# Substitutions in a minibinder against a Variovorax tetratricopeptide repeat-containing protein

Target, a tetratricopeptide repeat-containing protein from Variovorax: MKSQVDATRTLRGVVQSLGLSKHSVLRLIELGFVTPIKDDGNAWKFSFQDIVLLRSAQELRSARIPTRQILKALQQLKVTLPDELPLLGLRITAEGNRVTVRSADAHWEPESGQLILDLQIATGGGSVSFLPQDEADAADSAGLADRFARAEALEERAPEAAEALYRQILTDDPSYAHAYLNLGFMLCETGRCESAAALYEDGLRFCPDDPLMHFNRAVALEGIGNIDGALESYEESLRLQPDLLDAHRNAALLYADAGQQQMAIRHFSAFKRLQPERPLRSP

Starting binder: EIEKHQAAVEYYRDLLDNQGPKMSSDELWRLIDALEELQRAAKADFYRKFFEDTLTDEEIIIMAAIFADIFKLLVRAYTLLFERNDGGRYNRL

All structures and binding outcomes described here were computed, not measured.

## The end of binder helix 3

The first trial changed binder Tyr78 to Trp and Asp86 to Arg. The predicted effect was neutral, so the starting design remained the current lead. Tyr78, in helix 3, had rested against target Ile265 and Phe268. In a shifted pose, the larger Trp kept Phe268 and exchanged Ile265 for Phe271 and Lys272. Loop residue Asp86 had only grazed target Arg249, and Arg86 found no lasting partner.

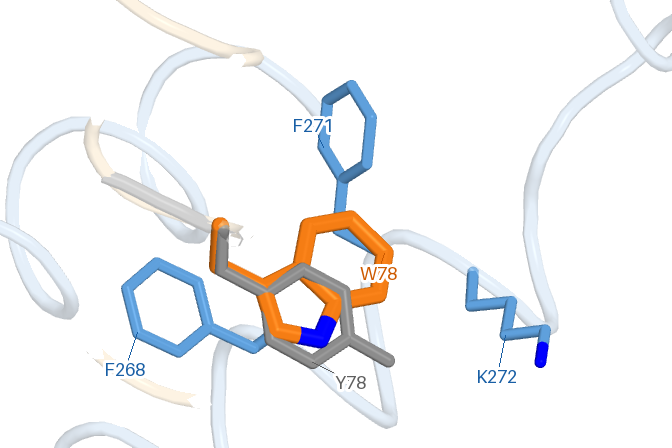
Binder Tyr78 to Trp, with the old side chain in gray overlaid on the new pose, the new one in orange, and target Phe268, Phe271 and Lys272 in blue. In every panel, a dashed line is a polar contact in that particular model; the discussion ignores those that don't recur across predictions.

Lys72 to Ser with Glu83 to Arg, both in helix 3, had a strongly positive predicted effect and became the current lead. The pose moved, and where Glu83 had lacked a stable contact, Arg83 lay against target Leu253 and formed a salt bridge with target Asp257. Position 72 only brushed target Gln261 either way. Placing a positive charge near Asp257 is the likelier explanation, although neither substitution was tested alone.

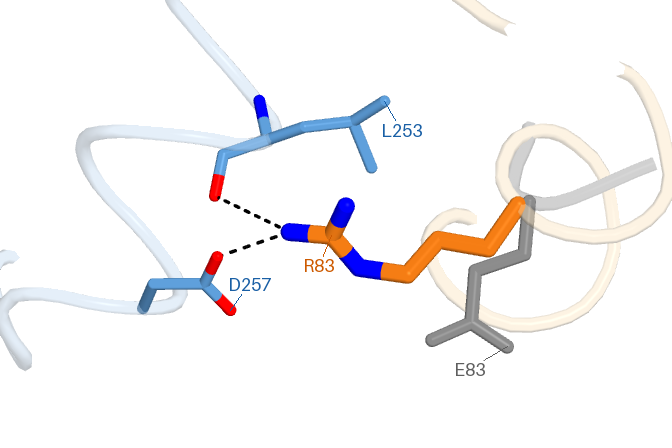
Glu83 to Arg, overlaid in the new pose, beside target Leu253 and Asp257.

Next came Ser72 to Asn, Tyr78 to Asn and Phe82 to Leu, with a strongly negative predicted effect. The binder could no longer be placed reliably. In the current lead, Tyr78 and Phe82 together covered target Arg249, Leu253, Ile265, Phe268 and Phe271, so removing both rings may have left this largely hydrophobic patch poorly matched.

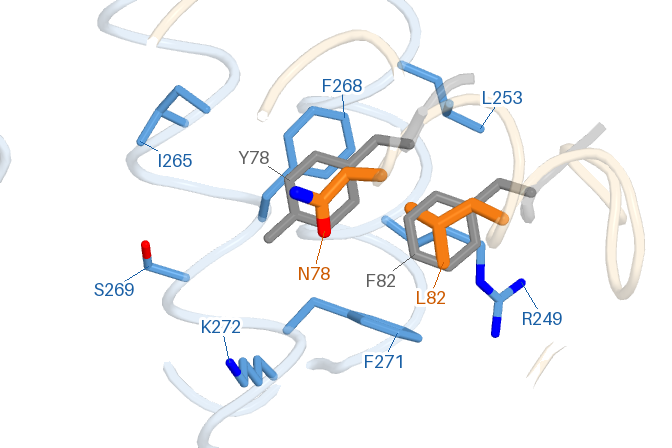
Tyr78 to Asn and Phe82 to Leu, with target Leu253, Ile265, Phe268 and Phe271.

## Binder helix 2 and the turn into helix 3

For Ile32 to Phe with Lys43 to Ile, the predicted effect was strongly negative. No dependable pose emerged, and the earlier contacts do not explain why: in helix 2, Ile32 had only skimmed target Lys272, and Lys43 had no consistent partner.

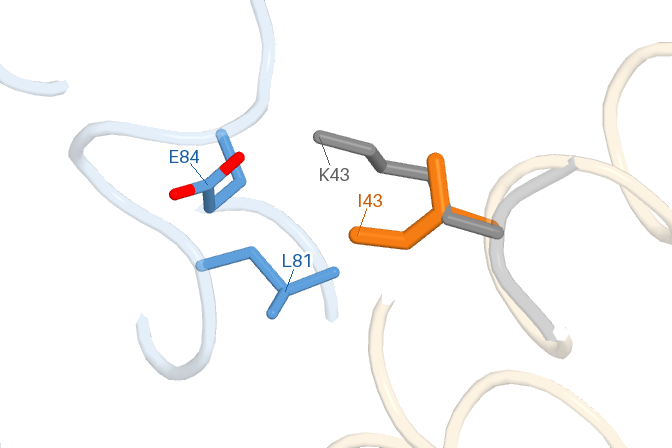
Lys43 to Ile, overlaid in the earlier pose, near target Leu81 and Glu84.

Changing Asp53 to Gly and Asp57 to Ala had a positive predicted effect, and both were carried forward. Ala57, at the start of helix 3, settled against target Glu59 and Leu60, which Asp57 had not engaged. Loop position 53 lost a marginal contact with target Arg55. As the pose shifted, binder Phe46, Phe50 and Phe51 gained target Val52, Arg55 and Phe48, respectively. Removing negative charge near Glu59 may have let this end of the binder sit closer.

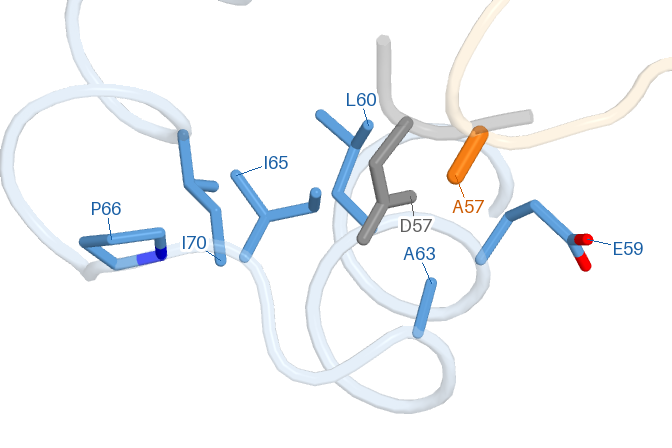
Asp57 to Ala, with target Glu59, Leu60, Ala63 and Ile65.

A trial of Arg30 to Gln, Leu55 to Arg and Ile60 to Leu was predicted to be neutral and was not kept. Unlike Leu55, Arg55 in the binder's loop made a hydrogen bond to target Ser56 and a salt bridge with target Glu59. However, binder position 60 lost Glu59, and binder Ala57 lost its packing, so gains and losses may have cancelled. Gln30 gave up only a faint contact with target Arg281.

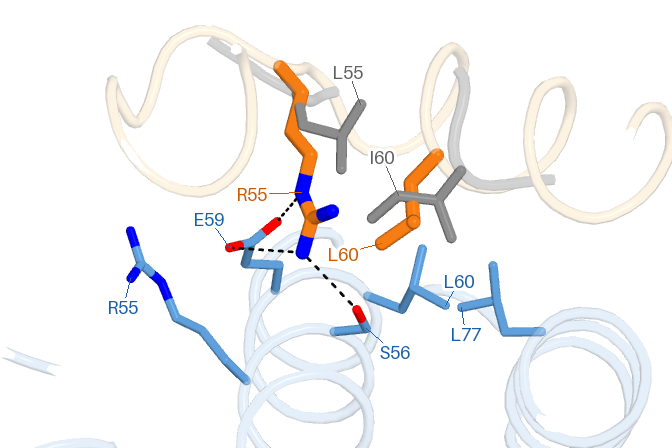
Leu55 to Arg and Ile60 to Leu, facing target Ser56, Glu59 and Leu60.

## The binder's tail and neighboring helix

Pairing Tyr78 to Lys with Asn91 to Gln gave a strongly negative predicted effect. In the tail, Gln91 kept target Leu212 and added Phe215, a backbone hydrogen bond to Asn216 and a hydrogen bond to Asp246. Lys78 still touched target Phe268, while binder Trp29 lost target Gln275. Since the tail gained contacts, the cost plausibly came from putting a flexible, charged side chain where a ring had met Phe268.

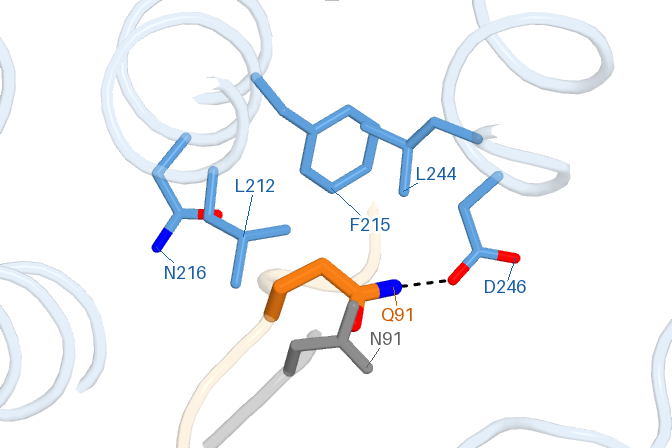
Asn91 to Gln among target Leu212, Phe215, Asn216 and Asp246.

The predicted effect of Val75 to Asn, Tyr78 to Val and Leu93 to Thr was negative. Asn75 retained target Gln261 and Ile265, and Val78 retained target Phe268. Thr93 traded packing against target His178 for a backbone hydrogen bond to target Asn182. The helix positions kept their partners, but a polar residue at 75 and a smaller one at 78 may have covered them less well.

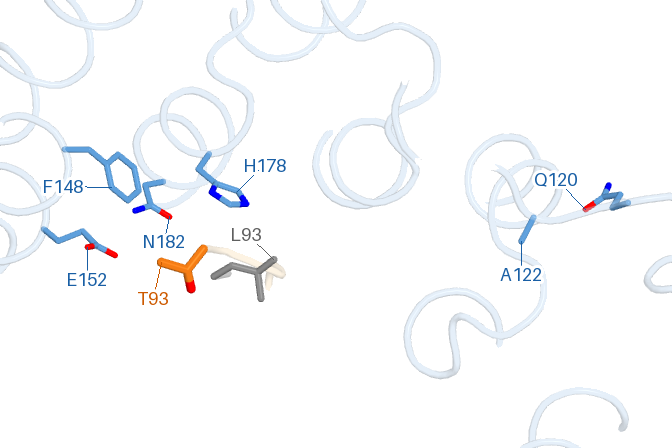
Leu93 to Thr near target His178 and Asn182.

## The outer face of binder helix 2

Trp29 to Gln with Glu37 to Phe had a negative predicted effect. Trp29 had stretched across target Lys272, Gln275 and Arg278, whereas Gln29 hardly reached Lys272 and the pose changed. Position 37 made no regular contact in either form. A broad indole ring suits the aliphatic stems of long polar side chains, so its loss probably mattered more.

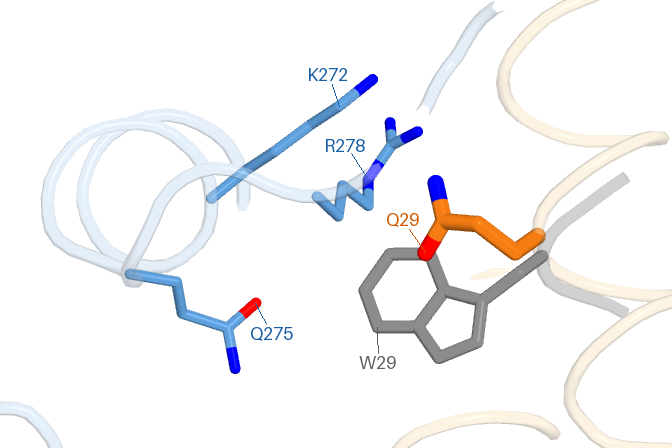
Trp29 to Gln, with target Lys272, Gln275 and Arg278.

When Glu36 to Met was combined with Phe50 to Tyr, the predicted effect was negative. Met36 still lay against target Lys272 but could not form the glutamate's salt bridge. Tyr50 kept target Val52 and Arg55 and added a hydrogen bond to the latter, which apparently did not make up for the missing charge pair.

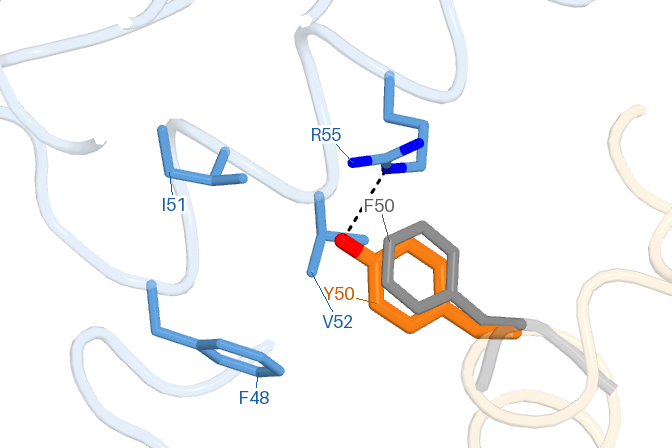
Phe50 to Tyr beside target Phe48, Val52 and Arg55.

Asp33 to His and Phe82 to Tyr together produced a negative predicted effect. His33 touched target Pro283 but lost the salt bridges to target Lys272 and Arg278. Tyr82 preserved the backbone hydrogen bond to target Arg249 while losing packing against that residue and target Leu253. Either the lost charge or the added hydroxyl near a hydrophobic patch could be responsible.

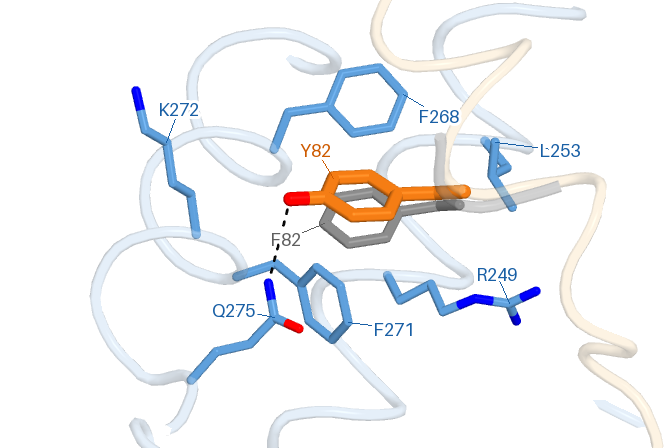
Phe82 to Tyr, with target Arg249, Leu253, Phe268 and Phe271.

With Phe50 to Asp, Val75 to Met and Arg92 to Lys, the predicted effect was neutral and the current lead stood. Asp50 exchanged packing against target Val52 for a salt bridge with target Arg55. The longer Met75 added target Ala256, Ala264 and Phe268, and Lys92 maintained the salt bridge to target Glu155. Packing lost at binder Phe51, Phe71 and Thr79 may have offset the gains.

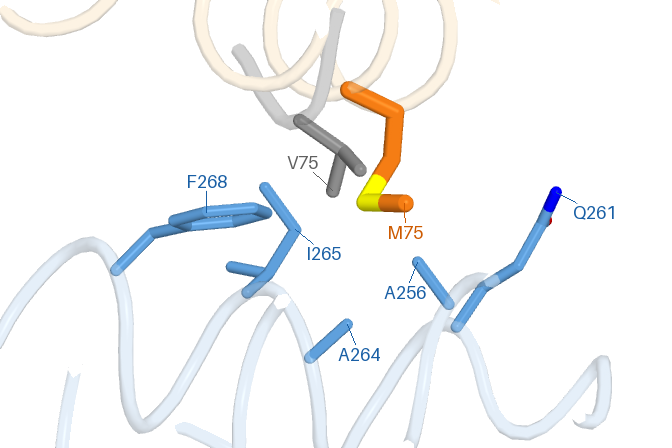
Val75 to Met among target Ala256, Gln261, Ala264, Ile265 and Phe268.

## Along binder helix 3

Tyr78 to Asn and Phe82 to Leu were then tried with Ser72 intact, and the predicted effect was negative. Leu82 reproduced the contacts of Phe82, and Asn78 still met target Phe268, though binder Thr79 lost target Leu253. A small amide at 78 was probably a poor stand-in for an aromatic ring.

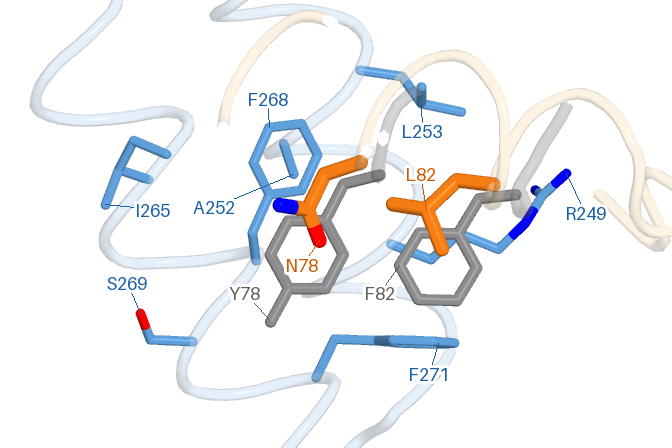
Tyr78 to Asn and Phe82 to Leu near target Arg249, Leu253, Phe268 and Phe271.

Arg48 to His with Ala65 to Thr left the prediction essentially unchanged, and neither was retained. His48 lost the arginine's contact with target Val99, while position 65 stayed at the fringe of target Gln76. Neither contact appeared to contribute much.

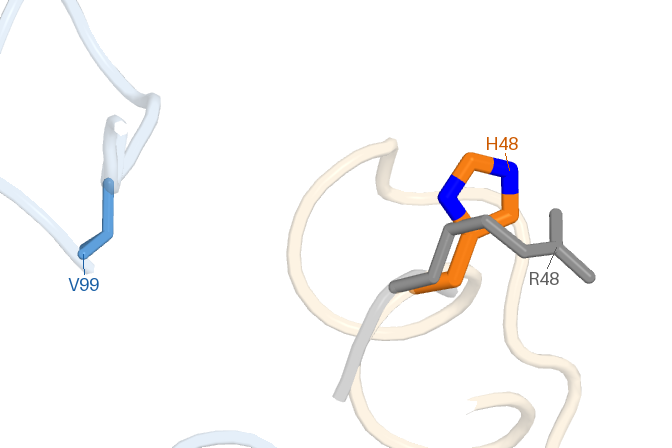
Arg48 to His beside target Val99.

Combining Phe71 to Leu, Phe82 to Leu and Asn91 to Gln had a positive predicted effect, and all three were kept. Leu71 held target Val79, Gln261 and Ile265 but released Thr80 and Gln262. Leu82 preserved its predecessor's contacts, and the longer Gln91 again reached target Phe215, Asn216 and Asp246. Binder Trp29 also gained target Phe271, and binder Asn85 made a backbone hydrogen bond to target Arg249. No single substitution can take the credit. However, Leu82 and Gln91 had previously fared badly only when Tyr78 was also replaced, which suggests that losing its ring drove those results.

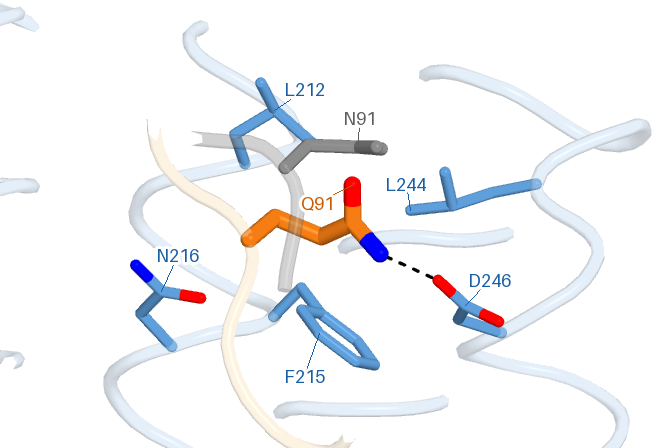
Asn91 to Gln, with target Leu212, Phe215, Asn216 and Asp246.

## What this target wants from a binder

The last trial gave the best design, predicted to be far better than the start. It carried Asp53 to Gly, Asp57 to Ala, Phe71 to Leu, Lys72 to Ser, Phe82 to Leu, Glu83 to Arg and Asn91 to Gln.

Final binder: EIEKHQAAVEYYRDLLDNQGPKMSSDELWRLIDALEELQRAAKADFYRKFFEGTLTAEEIIIMAAIFADILSLLVRAYTLLLRRNDGGRYQRL

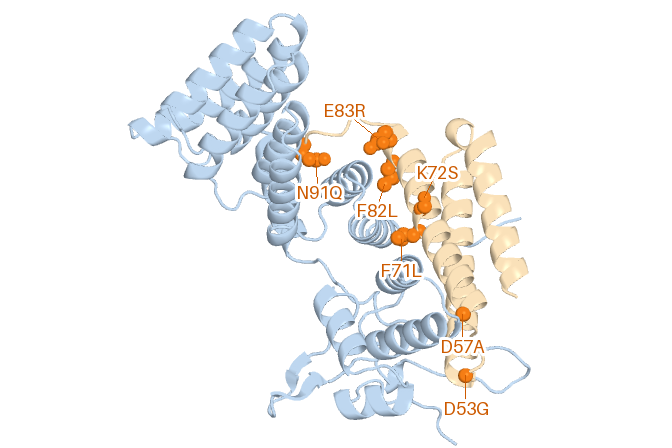
The final complex, with the target pale blue, the binder pale orange and side chains that differ from the start as orange spheres.

Substitutions always came in groups, so preferences at single positions are inferences. The predictions favor hydrophobic cover for target Leu253, Ile265, Phe268 and Phe271, with an aromatic ring at binder position 78 and Leu or Phe at 82. They favor binder Trp29, Asp33 and Glu36 around target Lys272 and Arg278, binder Arg83 opposite target Asp257, and a positive charge at binder 92 for target Glu155. A small, uncharged residue at binder 57 appears to suit target Glu59 and Leu60, while binder Gln91 offers hydrogen bonds at the tail.

They disfavor small or charged replacements for binder Tyr78, shrinking Trp29 and removing the acids at 33 and 36, even when other substitutions add contacts elsewhere.